# Nanobody design against ferredoxin-thioredoxin reductase subunit B

The target was ferredoxin-thioredoxin reductase subunit B from Selenomonadaceae.

Target sequence: MPDAPDYNSTYEPEANAARYGMRVNPKTYHVMSTLEKLGMNQTRFGAPYCPCLPNHSEDTICPCRYMREMKACRCGLYVRKDDVK

Starting nanobody, numbered sequentially: QVQLVESGGGMVQPGGSLRLSCAASGFTFLYLMMSWVRRAPGKGPEWVSVIGVITGEISYADSVEGRFTISRDNAKNTLYLQMNSLKPEDTALYYCARLPFLGTRARDYWGQGTQVTVSS

Predicted starting complex, target first:
Amino acid sequence: MPDAPDYNSTYEPEANAARYGMRVNPKTYHVMSTLEKLGMNQTRFGAPYCPCLPNHSEDTICPCRYMREMKACRCGLYVRKDDVK
Amino acid sequence: QVQLVESGGGMVQPGGSLRLSCAASGFTFLYLMMSWVRRAPGKGPEWVSVIGVITGEISYADSVEGRFTISRDNAKNTLYLQMNSLKPEDTALYYCARLPFLGTRARDYWGQGTQVTVSS
Repeated sequence: MPDAPDYNSTYEPEANAARYGMRVNPKTYHVMSTLEKLGMNQTRFGAPYCPCLPNHSEDTICPCRYMREMKACRCGLYVRKDDVK
Repeated sequence: QVQLVESGGGMVQPGGSLRLSCAASGFTFLYLMMSWVRRAPGKGPEWVSVIGVITGEISYADSVEGRFTISRDNAKNTLYLQMNSLKPEDTALYYCARLPFLGTRARDYWGQGTQVTVSS
């Protein structure tokens, strides 16, 4: 088996939520739509920039710096545990 | 359980064409975004084309737009990549991939790849 491509962890949202103490949004349609938009950005721009932030930088690659550090996800892919029962 | 099997690679001269296929099984093909990802020697993965279901959109990397066409046949659970006007820089191992969703791991989303070699 060849070395598998370094698969982008952006597309493992449950693992990211656990790592940063958040939850994946329970609204499955919204999650799927957001992941599709990330894939479109990955294809067009070479990285999965957040579709709801205005810049394309290392800070806006999903999960973005604001999600990782401030527990804030503008697209609502990730939600705080307090906000979901 | 086999989930994605790529085929259709080979050697072609510059300017040639190939059609890649990806047979999908073990999941509901109709409701997942699919993509073609390539890895050239010594380079990281590049997403070359995606086809969405929820958004209904298709996207291409700038390097292949106008030359490659992604399509899917939902009745056959098969994803295609038509590659025209091939260039040496298109040489890579081509993988089909699906969008992960809840309860799955990224490593389970693509196959072994199919080699495309474009040489003069």

None of these binders was made or assayed, so every structure and outcome is a prediction.

1. The mutant combining V53K in CDR2 with L99M and G103R in CDR3 ranked about level with the starting nanobody, which remained the working design. K53 kept a backbone hydrogen bond to target E36, a bond that needs no particular side chain. In a shifted pose, M99 stayed against target Y11 but traded L35 for G39, while R103 reached target E12. The gains and losses may have cancelled.

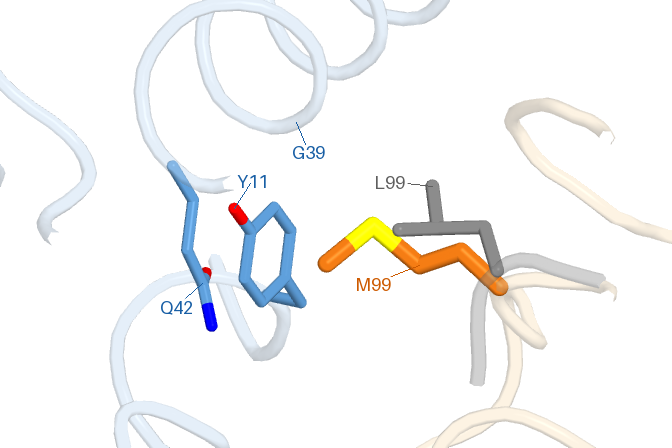
L99M near target Y11, G39 and Q42, with the earlier binder overlaid on the new pose (old side chain gray, new orange, target residues blue). Each close-up shows one of several predicted models, with close polar atoms joined by dashes; the description keeps to bonds found in a majority of the models.

2. E57T, in CDR2, scored far below the working design. The glutamate had rested against target M40, whereas the mutant could not be placed reliably on the target. The length or charge of glutamate may have mattered, since threonine offers neither.

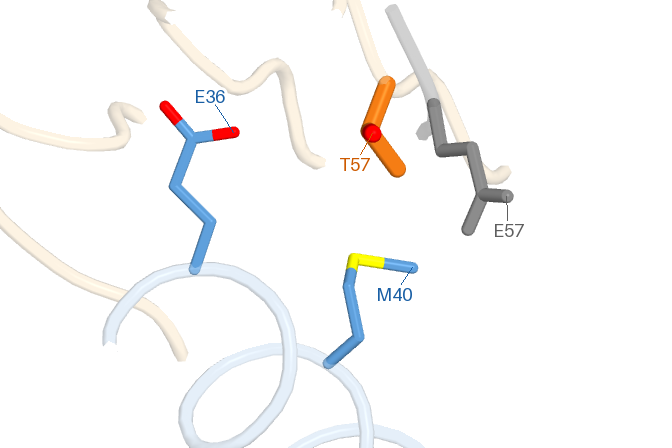
E57T with target E36 and M40.

3. M33L, in CDR1, was predicted to boost binding greatly and became the working design. Methionine had contacted target E36 and G39; leucine lay against G39 and M40. The pose shifted, bringing binder L30 onto target M32 and binder L32 onto target M32 and L35, while binder P100 left target Y11. The shorter, branched side chain probably let CDR1 settle against the hydrophobic face of this helix.

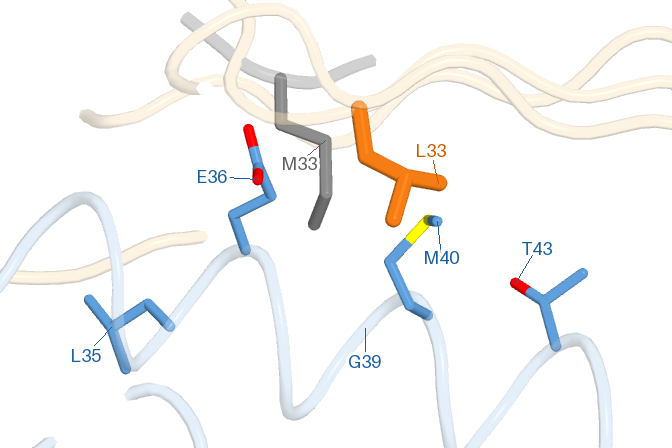
M33L among target L35, E36, G39, M40 and T43.

4. With V53A and E57T in CDR2 and G103D in CDR3, the mutant ranked far lower. No dependable complex emerged. Previously, the V53 backbone had bonded to target E36, E57 had met target M40, and G103 had lacked a stable partner. E57T was a plausible cause given its earlier result, although the other mutations could have contributed.

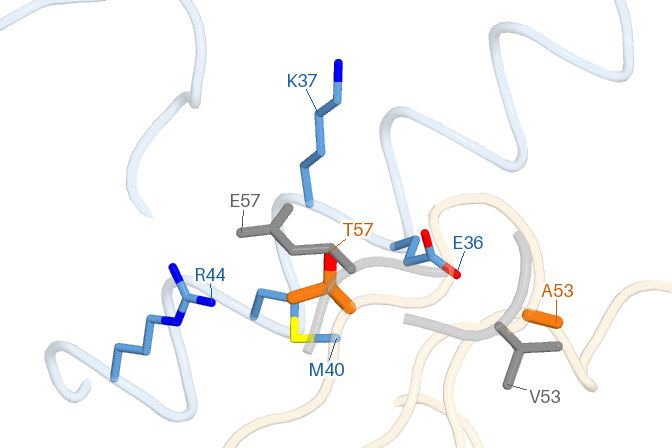
E57T and V53A with target E36, K37, M40 and R44.

5. L102Y, in CDR3, made the modelled interaction weaker. Leucine had made no lasting contact, and tyrosine only grazed target Y11. Meanwhile, the hydrogen bond between the backbones of binder A106 and target Y11 disappeared, suggesting that the larger ring disturbed the loop for little return.

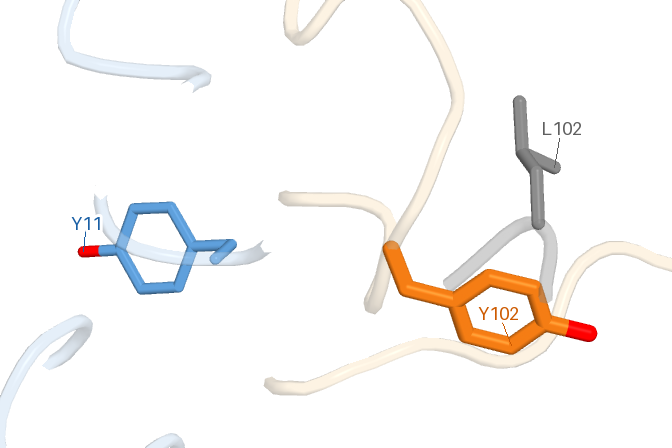
L102Y beside target Y11, with the earlier binder overlaid on the new pose.

6. L32Y in CDR1, together with T55G and E57V in CDR2, scored far below the working design. The mutant had no trustworthy placement. Binder L32 had nestled against target M32, L35 and E36, T55 had hydrogen-bonded to target E36 through both backbone and side chain, and E57 had touched target M40. All three gripped the same helix, and their effects could not be separated.

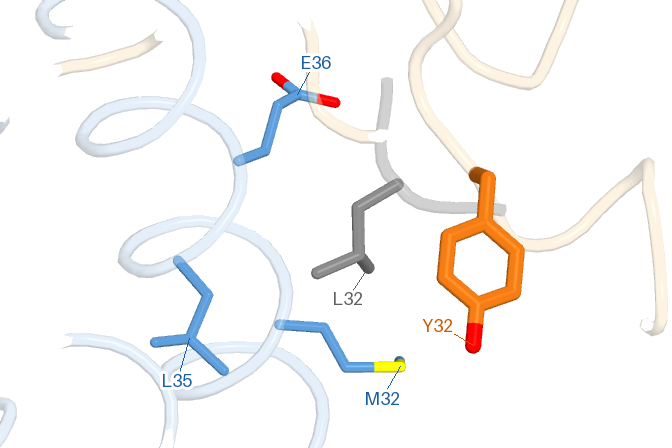
L32Y with target M32, L35 and E36, the mutant overlaid on the earlier pose.

7. On its own, L32Y ranked far lower. Again no reliable complex formed in the model, so this mutation was enough to upset the fit. The space beside target M32, L35 and E36 seemed to suit leucine better than a bulky ring with a polar tip.

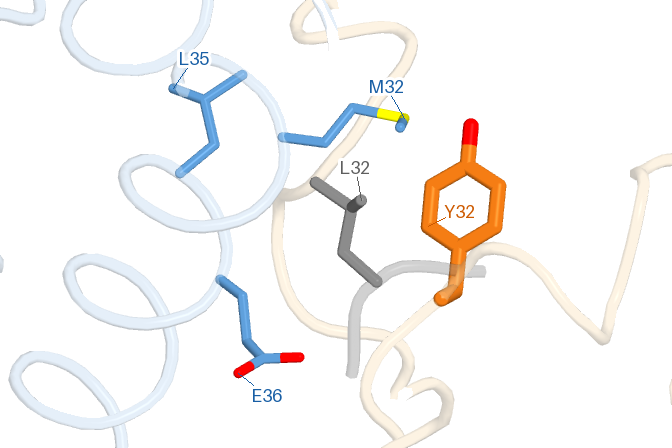
The single L32Y mutant overlaid on the earlier pose, beside target M32, L35 and E36.

8. The CDR3 mutations F101Y, T104G and D108L together ranked higher and joined M33L in the working design. Y101 kept the contacts of phenylalanine with target M32 and L35. G104 gave up target E14 and only brushed P13, while L108 lay against target Q42, where aspartate had merely skimmed target M1. Elsewhere, binder S59 gained a hydrogen bond to target R44, and binder R39 lost its salt bridge to target D3. The new packing or a more flexible loop may have helped, but no mutation was isolated.

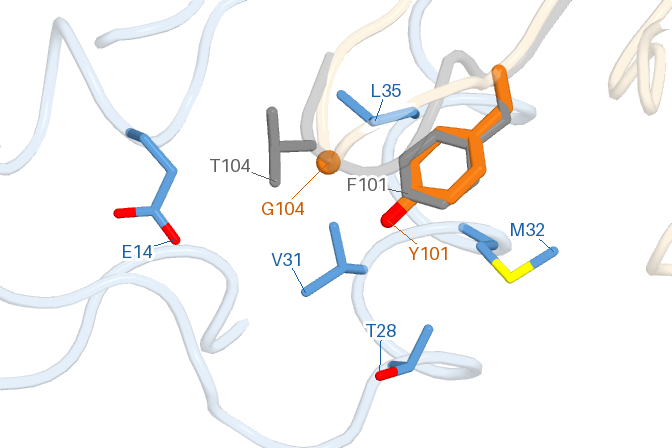
F101Y and T104G with target E14, T28, V31, M32 and L35.

9. L32V, in CDR1, was predicted to diminish binding sharply. Valine held none of leucine's contacts with target M32, L35 and E36. The pose moved, and framework residues V37 and P45 came away from target M1. With valine apparently too short and tyrosine apparently too large, shape seemed to matter here as well as hydrophobicity.

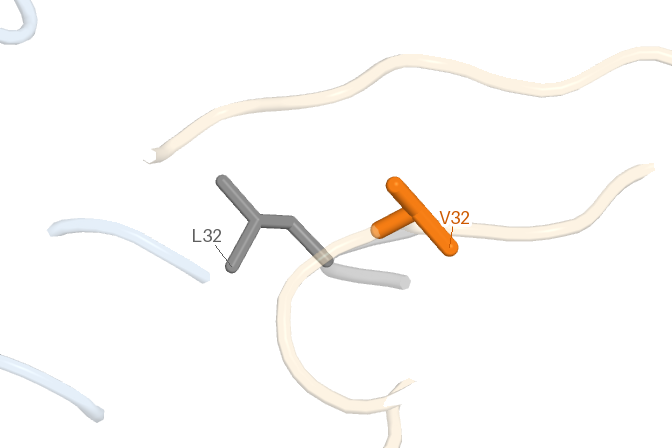
L32V, with the earlier binder overlaid on the new pose.

10. The modelled interaction got much weaker with L99N, Y101T and L108Y, all in CDR3. N99 lost target Y11, T101 left target M32 and L35 for a glancing contact with Y11, and Y108 exchanged target Q42 for a faint touch on T43. The pose also shifted. Putting small polar groups at 99 and 101 probably left the target's hydrophobic surface less well covered, though L108Y may have shared the blame.

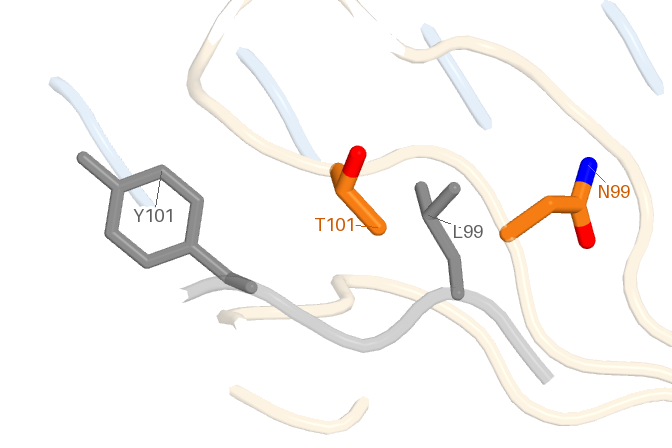
Y101T and L99N, with the earlier binder overlaid on the new pose.

11. I51V and T55V in CDR2, with Y101L in CDR3, ranked far lower. Position 51 remained marginal to target M40. V55 kept the backbone bond to target E36 and added contact with S33, but had no hydroxyl for the side-chain bond. L101 held target M32 and lost L35. Either loss could have mattered, as could the broken salt bridge between binder E57 and target R44.

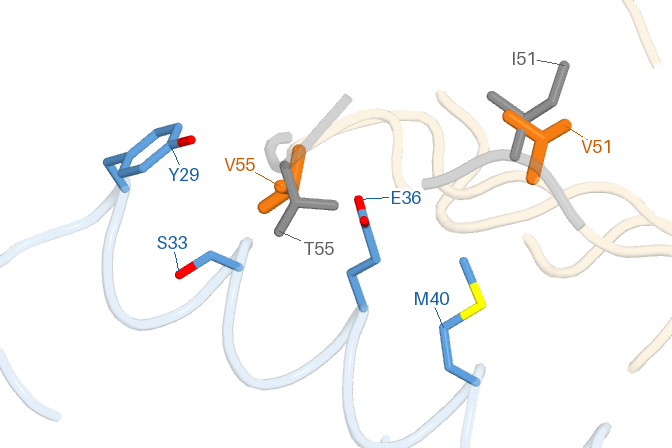
T55V and I51V with target Y29, S33, E36 and M40.

12. A106V, in CDR3, scored far below the working design. Valine preserved both the packing and the backbone hydrogen bond with target Y11, so the local contacts did not explain the drop. Farther away, binder E57 and S59 lost their polar links to target R44, and binder Y95 left target P2. The added bulk may have subtly changed how the nanobody sat.

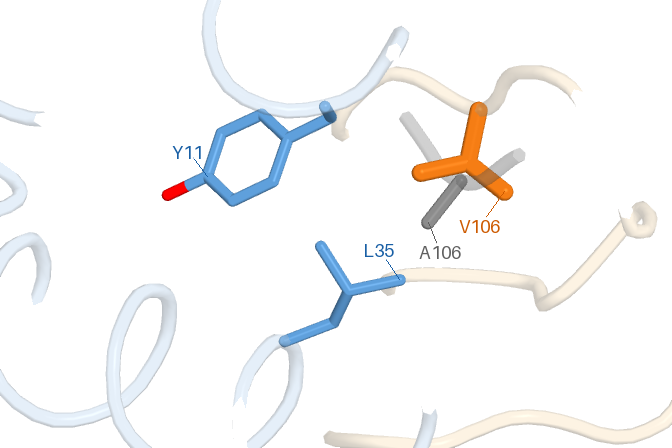
A106V beside target Y11 and L35.

13. Combining L33Y, V53W and A106V, one in each CDR, was predicted to diminish binding greatly. Y33 stayed against target G39 and M40 and added hydrogen bonds to the G39 backbone and T43. W53 kept its backbone bond to target E36, while V106 touched target Y11 without bonding to it. A106V, already costly alone, may have outweighed any benefit from the new bonds.

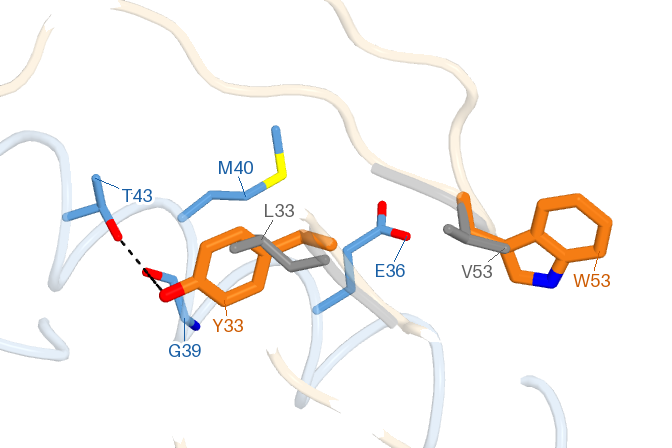
L33Y and V53W with target E36, G39, M40 and T43.

14. The mutant carrying L30G in CDR1, E57T in CDR2 and A106V in CDR3 ranked far lower. Glycine lost leucine's contact with target M32. T57 still reached target M40 but, being uncharged, could not form the salt bridge to R44. V106 stayed against target Y11 without the backbone bond. Each loop gave something up, and the latter two mutations had each scored poorly alone.

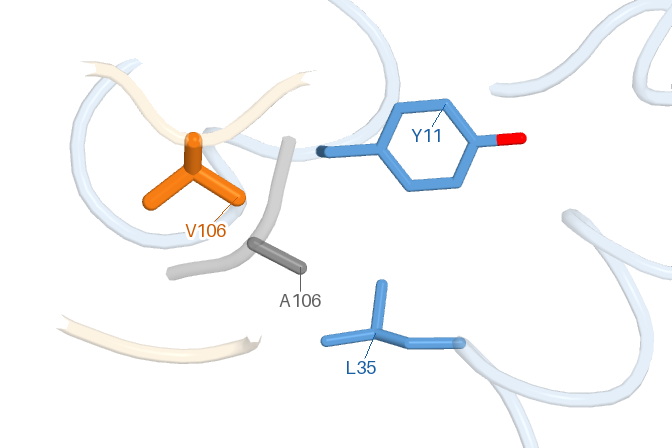
A106V with target Y11 and L35.

15. L33E in CDR1, S59W in CDR2 and R105Y in CDR3 made the modelled interaction much weaker. E33 kept target G39 but replaced packing against M40 with a hydrogen bond to its backbone. W59 leaned on target T43 and R44 without serine's hydrogen bond, and Y105 firmed up a slight contact with target E12. The pose shifted, and binder A106 lost its packing against target Y11. A charge beside the hydrophobic target M40 was one possible cause.

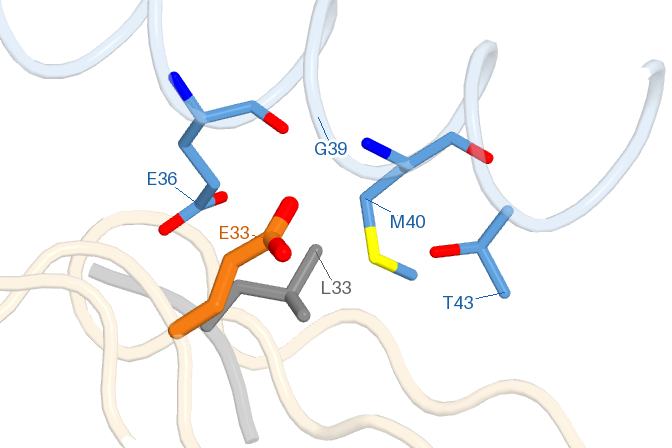
L33E among target E36, G39, M40 and T43.

16. With L33Y in CDR1, I51Y in CDR2 and L108T in CDR3, the mutant scored far below the working design. Y33 again added a hydrogen bond to target T43, Y51 remained at the fringe of target M40, and T108 left target Q42 and scarcely reached N8. In the altered pose, binder E57 lost target M40 and R44, and binder A106 lost its backbone bond to target Y11. The larger rings may have displaced these anchors.

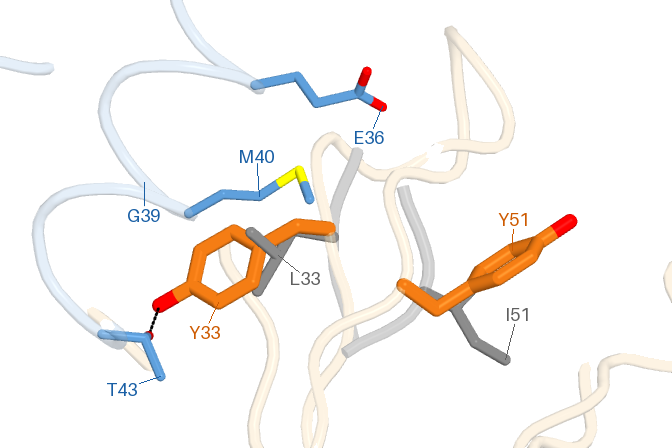
L33Y and I51Y with target E36, G39, M40 and T43.

The best design overall was mutant 8, which carried M33L, F101Y, T104G and D108L. It ranked far higher than the starting nanobody, and its interface was predicted with confidence.

Final sequence: QVQLVESGGGMVQPGGSLRLSCAASGFTFLYLLMSWVRRAPGKGPEWVSVIGVITGEISYADSVEGRFTISRDNAKNTLYLQMNSLKPEDTALYYCARLPYLGGRARLYWGQGTQVTVSS

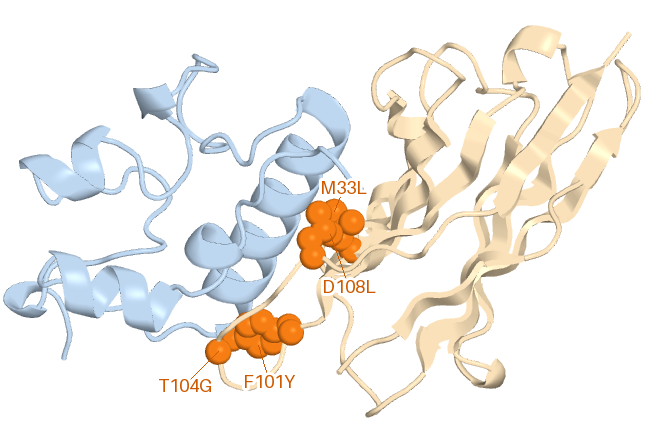
The final complex, with the target pale blue, the binder pale orange and the side chains changed from the start as orange spheres.

The predictions favored close hydrophobic cover of the target helix around M32, L35, G39 and M40. On the binder, that meant leucines at 30, 32 and 33 and an aromatic ring at 101, with the clearest evidence at 32 and 33. They also favored polar anchors along that helix: the backbone of binder residues 53 to 55 and the T55 hydroxyl for target E36, and binder E57 and S59 for target R44. In CDR3, L99 and a small alanine at 106 held target Y11, while L108 met target Q42. The framework added W47 against target T43 and R44, and covered the target's N terminus.

The predictions disfavored tyrosine or valine at binder position 32, threonine at 57, tyrosine at 102 and valine at 106. Tyrosine and glutamate at 33 appeared only alongside other mutations, but all of those mutants ranked far lower despite the new hydrogen bonds.